# Nanobody variants against an Escherichia coli DUF977 family protein

The nanobody covers a largely helical patch of this DUF977 family protein, along with adjoining loops that each present a tyrosine. Every structure and binding outcome here comes from computation, not from experiment.

Target sequence: MGAIYTEEQRERLQRHIVDLVRKNGRMTMPQLASTTYASHDSIRRYLKMLVSQGEVYVVSGKGVFLSEGVYREWLASSARKARVIRKTSTKNRVKPEHNRNRLI

Starting nanobody: QVQLVESGGGLVQAGGSLRLSCTASGRTSDIYGIAWFRQAPGKERDRVSAIILEIDVTWYHDSVKGRFTISRDNAKNTVYLQMNSLKPEDTAVYYCAAADPSNLGEPNPYAYWGQGTQVTVSS

Predicted starting complex, target first:
Amino acid sequence: MGAIYTEEQRERLQRHIVDLVRKNGRMTMPQLASTTYASHDSIRRYLKMLVSQGEVYVVSGKGVFLSEGVYREWLASSARKARVIRKTSTKNRVKPEHNRNRLI
Amino acid sequence: QVQLVESGGGLVQAGGSLRLSCTASGRTSDIYGIAWFRQAPGKERDRVSAIILEIDVTWYHDSVKGRFTISRDNAKNTVYLQMNSLKPEDTAVYYCAAADPSNLGEPNPYAYWGQGTQVTVSS
């Protein structure tokens, strides 16, 4: 359930998506939807346009990045974090999850 | 830190109008966006409308679309919710909340909340 946007507002949203990805390094589909107030369908449409323009790099199941190079750096960093987590979890097993209260 | 103060609530007959105000003070340059939430007794708090301040992109829940309008006055650090054609179903405590840019991407990006203002719509 979203608003109907003018063409100018859609262009501002697309540029804003690029800025969000730049600032955070990686954004997922749920994160983009929650921060821009756009529906998942709208985000998918915007991302298709942005990919065609060379503005972002989308990896299914992984997220949205500014480029393949940024994706590869993220992937390498994620592998290092996974090794640390497995090593810590094996040594000092405690509560494995975070509890969060969600507000709309 | 940011403080938010709502005003403009009250009792109104169905079909009437109210305008809510949310005035921000403190480090207001640290606000990504403002949203209005409402919570009726026994119900969860629901987002009603929102605005991204940098780009003036607005959002409305389907239940209020066409009746409610969010707007802002940058000079007064104030966001408004104009509520027209009010229905008894709109009765709730209305809250404004501000999203901190550092919380974007979190499940709950709203770091700052007002204390709420009661809106009661009689039939």

Numbering is sequential along each chain, with no antibody scheme applied.

At the start, binder Y32 in CDR1 hydrogen-bonds to target H16 and the backbone of T35. Framework R47 and CDR2 residues A50, I52 and W59 gather around target Y37, while CDR3 meets target Q31 and T35. Each variant is made from the current lead and compared with it.

## G33->S + V57->I

Where G33->S + V57->I is made, predicted affinity climbs sharply. In CDR1, glycine has no lasting contact, whereas serine rests against target Y37 and hydrogen-bonds to it. In CDR2, the larger isoleucine keeps valine's contact with target Y5 and also reaches Q9. Either change could be responsible, and both carry forward.

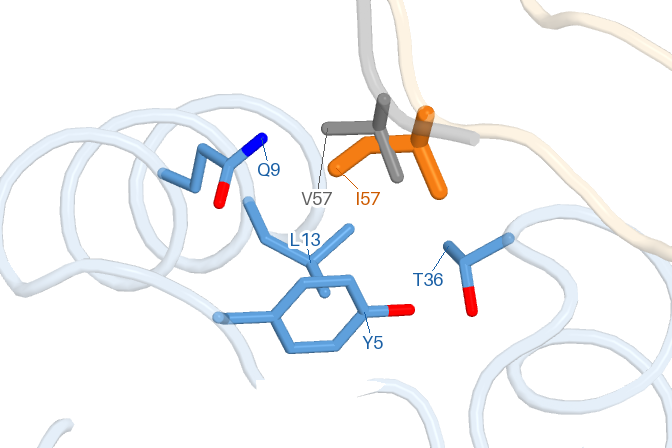
V57->I near target Y5, Q9, L13 and T36, with the old side chain gray, the new one orange and target residues blue. These views use one predicted model apiece and draw its polar contacts as dashes; a bond that most other predictions lack is treated as absent in the text.

## I52->Y + L104->T

With I52->Y + L104->T, the nanobody is predicted to bind far more loosely. In the lead, I52 in CDR2 lies against target T36 and Y37, and L104 in CDR3 against T35. The variant cannot be placed reliably, so crowding by tyrosine and lost hydrophobic cover from threonine are only possibilities.

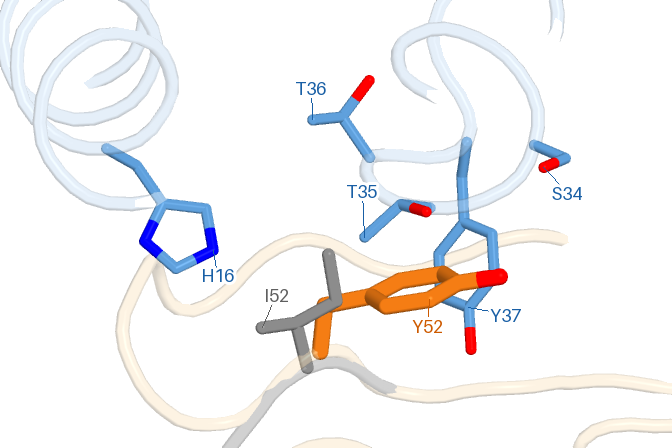
I52->Y laid onto the earlier design's pose, near target H16, T35, T36 and Y37.

## Y32->K

Relative to the current lead, Y32->K greatly weakens the modelled association. Tyrosine lies against target H16 and T35 and hydrogen-bonds to both, while the flexible lysine holds on to nothing. The binder shifts, bringing its I55 to target L13 and its G105 backbone to S34, which apparently cannot compensate.

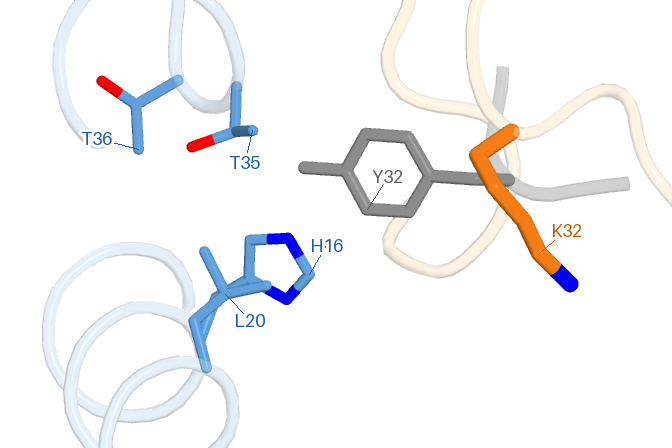
Y32->K near target H16, L20, T35 and T36.

## G105->D

For the G105->D variant, computed binding strength shrinks sharply. This CDR3 glycine makes a backbone hydrogen bond to target Q31, which aspartate only grazes. A carboxylate is costly to strip of water and seems to gain little in return here.

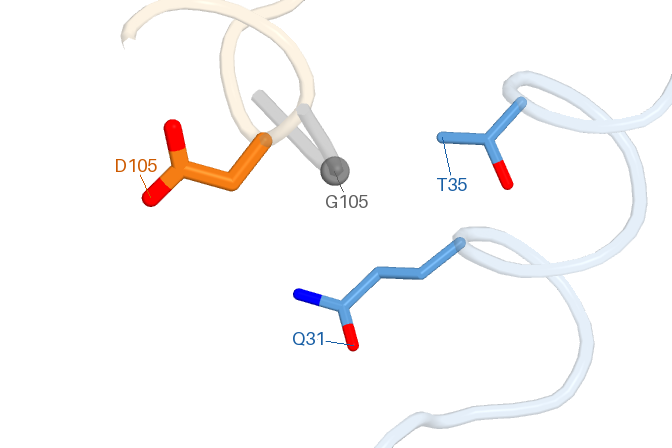
G105->D near target Q31 and T35.

## Y32->F

The predicted effect of Y32->F on binding is strongly detrimental. Phenylalanine keeps the ring that lies against target H16 and T35 but lacks the hydroxyl. No trustworthy pose emerges, so the new contacts are unknown, but the result suggests that tyrosine's hydrogen bonding matters.

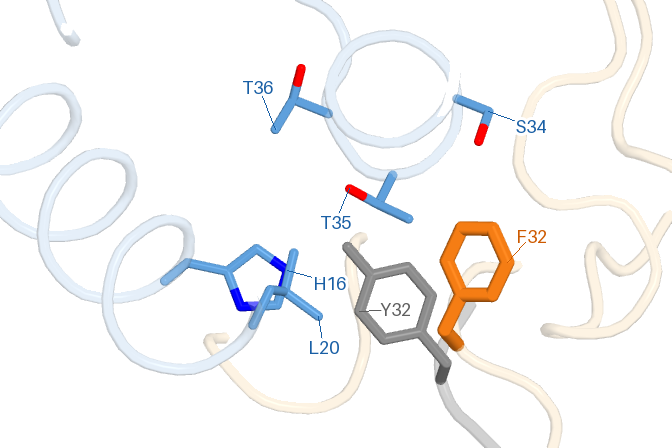
Y32->F near target H16, L20, T35 and T36.

## G105->L

Where G105->L is made, predicted affinity climbs. Leucine trades glycine's backbone hydrogen bond for side-chain contact with target N24, M27 and Q31, probably covering nonpolar surface that glycine leaves bare. Binder I55 and I57 also settle against target R12 and Y37 respectively, while Y32 eases off T35. This variant becomes the current lead.

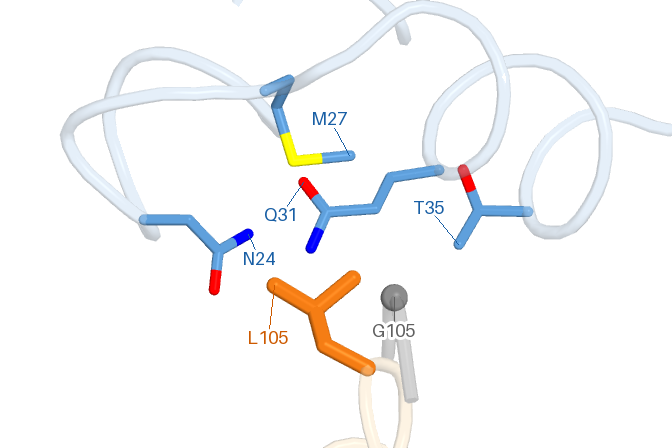
G105->L near target N24, M27, Q31 and T35.

## A99->V

With A99->V, the nanobody is predicted to bind more tightly. This CDR3 alanine has no lasting target contact, and valine only brushes target Y37. The benefit may be indirect: binder Y32 regains T35, and S33 and R47 close in on Y37, although the contacts just gained by I55 and I57 lapse. The change carries forward.

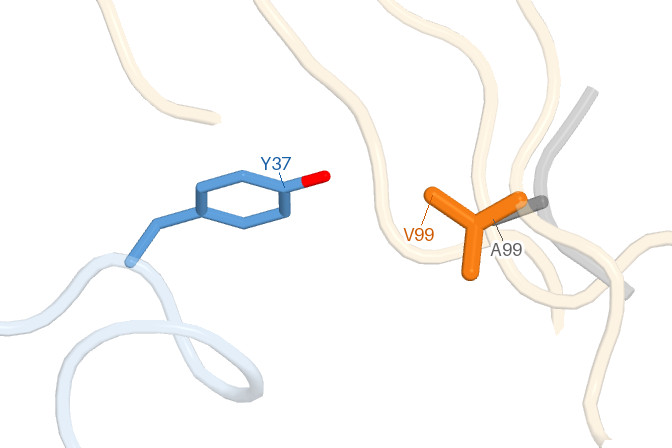
A99->V near target Y37.

## E54->K + S102->G

Relative to the current lead, E54->K + S102->G leaves the modelled association about the same. Neither E54 in CDR2 nor S102 in CDR3 engages the target. Afterwards, lysine only skims target D19 despite their opposite charges, and glycine remains out of contact. Neither change is kept.

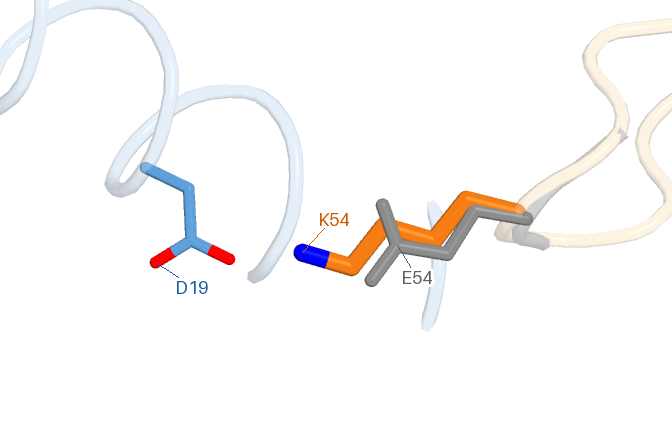
E54->K near target D19.

## D30->S

For the D30->S variant, computed binding strength persists at about the same level. This CDR1 position has no stable target contact with either side chain, which likely explains why its charge matters little. The lead keeps D30.

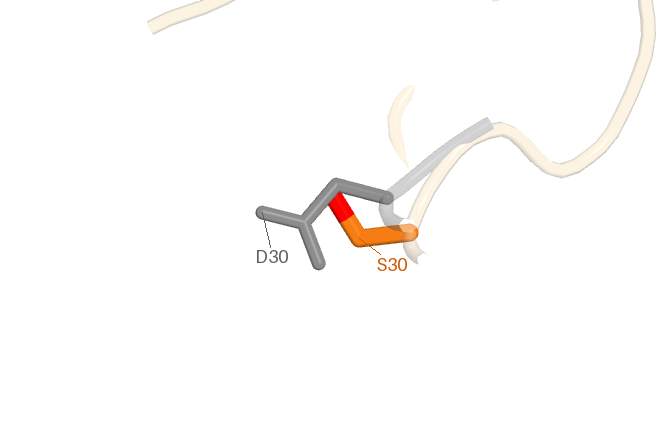
D30->S, with no target residue close enough to be drawn.

## Y32->R

The predicted effect of Y32->R on binding is strongly detrimental. Arginine gives up tyrosine's bonds to target H16 and T35 and puts a positive charge near target K23, where repulsion is likely. Binder S33 also loses its snug fit with target Y37, though D62 picks up target M1.

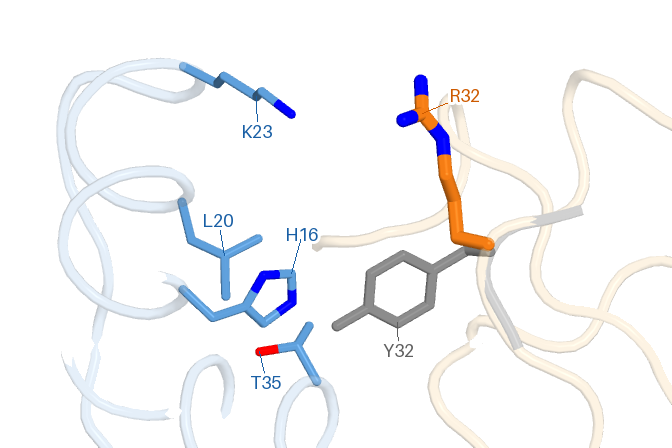
Y32->R near target H16, L20, K23 and T35.

## S33->Y

Where S33->Y is made, predicted affinity drops steeply. Serine sits close against target Y37 and hydrogen-bonds to it. The variant has no dependable pose, but a plausible reading is that a large ring does not fit where serine does.

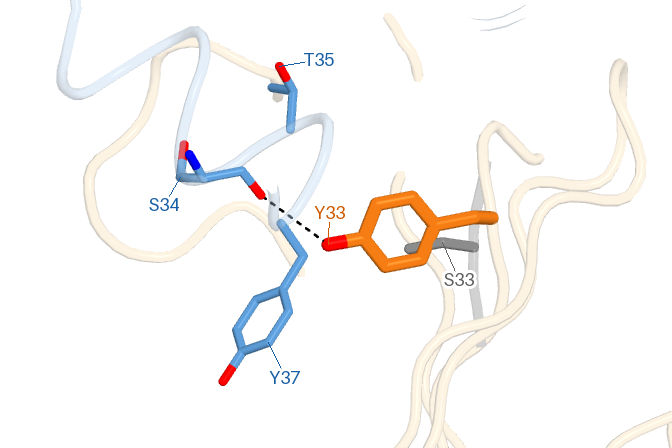
S33->Y near target S34, T35 and Y37.

## Y32->D + V99->I

With Y32->D + V99->I, the nanobody is predicted to bind more loosely. Aspartate still hydrogen-bonds to target H16 but loses the ring contacts and the bond to T35. Isoleucine meets target T35, whereas valine brushes Y37. The binder shifts, and CDR2 gains contacts with target R12, L13 and H16. However, binder L105 leaves N24 and M27, and T58 loses its backbone hydrogen bond to Y5. The two changes cannot be judged separately.

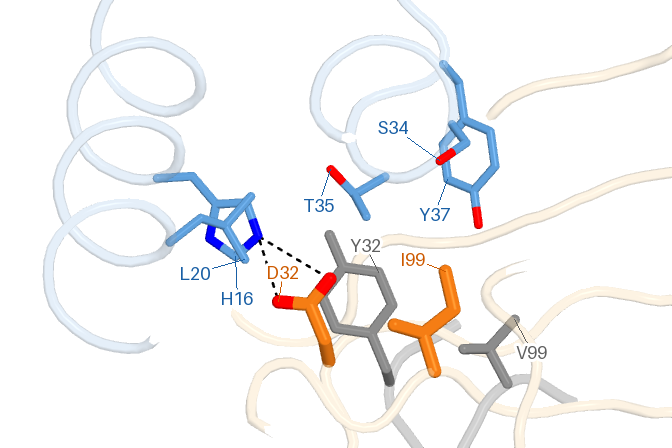
Y32->D + V99->I near target H16, L20, T35 and Y37.

## D56->G + L104->I

Relative to the current lead, D56->G + L104->I weakens the modelled association. Glycine removes a light CDR2 contact with target R12, and isoleucine meets T35 as leucine does. Binder R72 now approaches the like-charged R12, a pairing that the acidic D56 may have offset. Binder Y32 also sits less closely on T35, and the hydrogen bonds from T58 to target Y5 and from Y110 to target Y37 disappear. Either change could contribute.

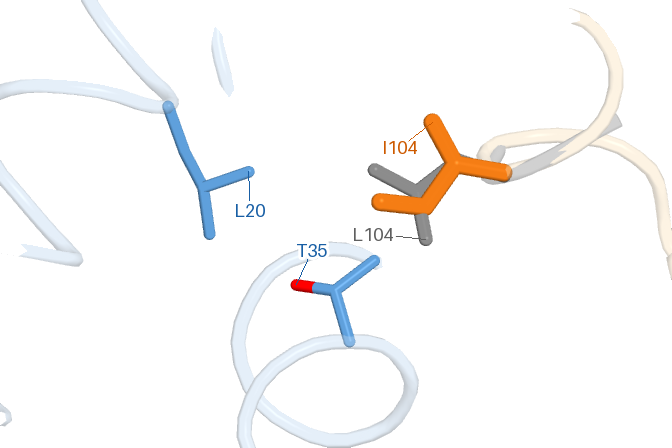
L104->I near target L20 and T35.

## Y32->H

For the Y32->H variant, computed binding strength shrinks. Histidine keeps a hydrogen bond to target H16 and lies against T35, but loses the close fit with H16 and the bond to the T35 backbone. Retaining part of tyrosine's role may explain why it costs less than lysine, arginine or phenylalanine.

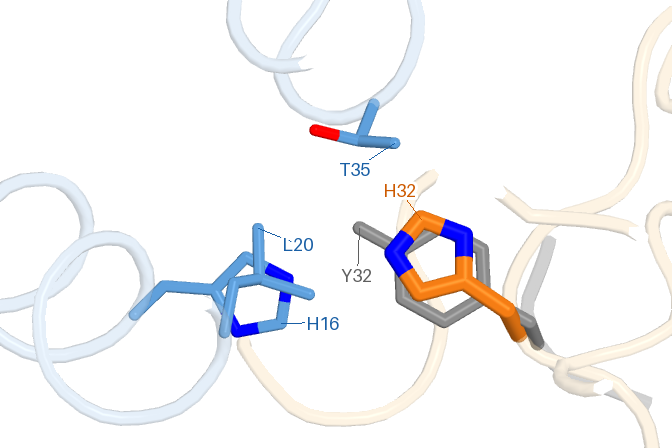
Y32->H near target H16, L20 and T35.

## I57->Y + L105->V

The predicted effect of I57->Y + L105->V on binding is detrimental. Tyrosine abandons target Y5 and Q9 for L13, and binder T58 loses its bond to Y5, though W59 gains one to the target Y37 backbone. Valine keeps leucine's partners, N24, M27 and Q31, and adds a backbone hydrogen bond to Q31. The contacts point toward position 57, but neither change is tested alone.

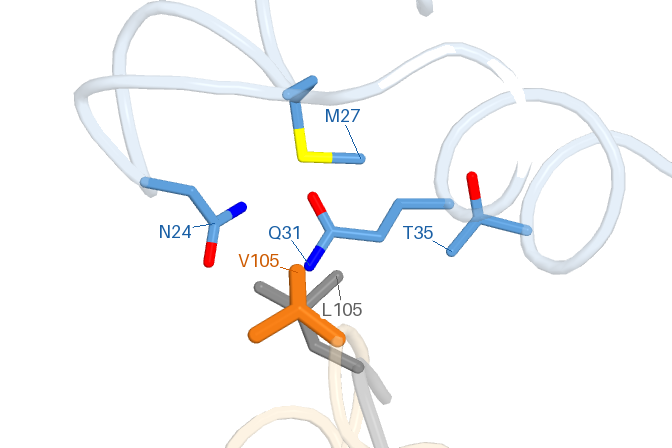
L105->V near target N24, M27, Q31 and T35.

## I55->T + L104->Q

Where I55->T + L104->Q is made, predicted affinity falls sharply. In CDR2, threonine stays against target H16 but loses isoleucine's backbone hydrogen bond to R12. Glutamine only grazes target L20 and T35, where leucine sits firmly on T35. Binder contacts with target Y5, Q9 and Y37 also thin out. Both changes make a hydrophobic side chain polar, which may loosen the whole interface.

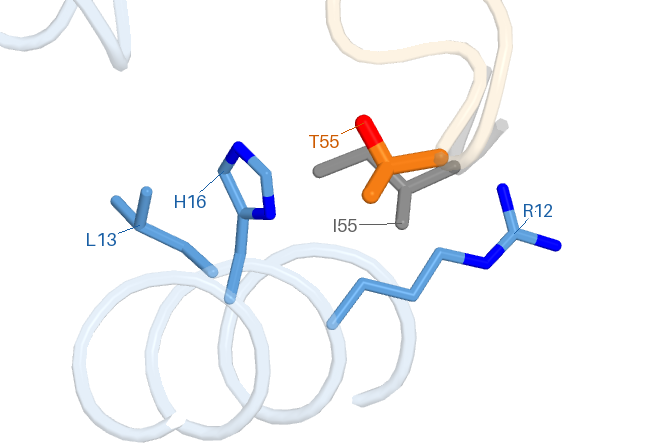
I55->T near target R12, L13 and H16.

## L105->E

With L105->E, the nanobody is predicted to bind far more loosely. Leucine's fit against target N24, M27 and Q31 gives way to glancing contacts with the target's N24, Q31, R102 and I104. As with aspartate, an acid seems poorly suited to this spot.

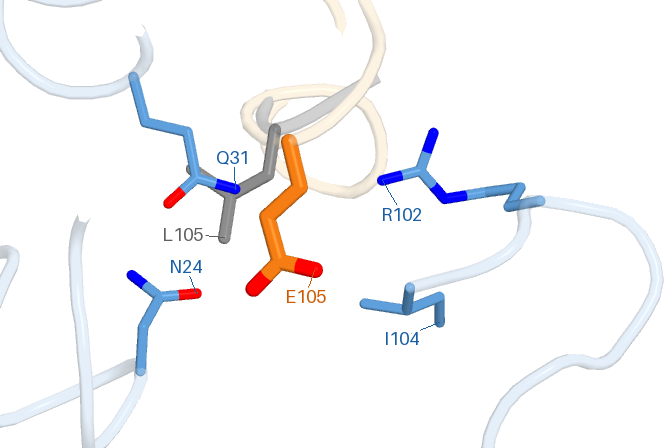
L105->E near target N24, Q31, R102 and I104, with the old binder laid onto the new pose.

## The resulting design

The best design overall carries G33->S + V57->I + A99->V + G105->L. It is predicted to bind far better than the starting nanobody, and its interface is modelled with confidence.

Final sequence: QVQLVESGGGLVQAGGSLRLSCTASGRTSDIYSIAWFRQAPGKERDRVSAIILEIDITWYHDSVKGRFTISRDNAKNTVYLQMNSLKPEDTAVYYCAAVDPSNLLEPNPYAYWGQGTQVTVSS

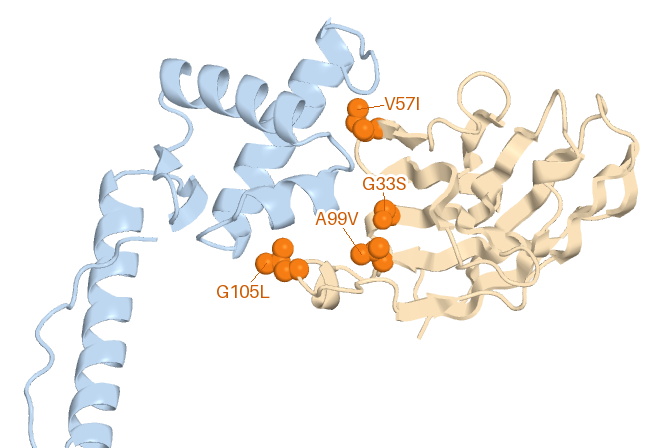
The final complex, with the target pale blue, the binder pale orange and side chains that differ from the start as orange spheres.

## What this target wants from a binder

The predictions favor tyrosine at binder position 32, where it combines ring contact and hydrogen bonding with target H16 and T35. Every replacement tried fares worse, with phenylalanine and the positively charged residues costing most.

Target Y37 is enclosed by binder R47, A50, I52 and W59, with hydrogen bonds from S33 and Y110. Beside it, the models favor a small polar side chain at binder position 33 and valine over alanine at 99.

At binder position 105, they favor leucine against target N24, M27 and Q31. They also lean toward aliphatic residues at I52, I55, I57 and L104, although that evidence comes only from paired changes. The binder T58 backbone links to target Y5, a bond lost in several variants predicted to be weaker.

Binder positions 30, 54 and 102 appear tolerant of the changes tried. The predictions argue for avoiding a bulky ring at 33, an acid at 105 and any loss of the tyrosine hydroxyl at 32.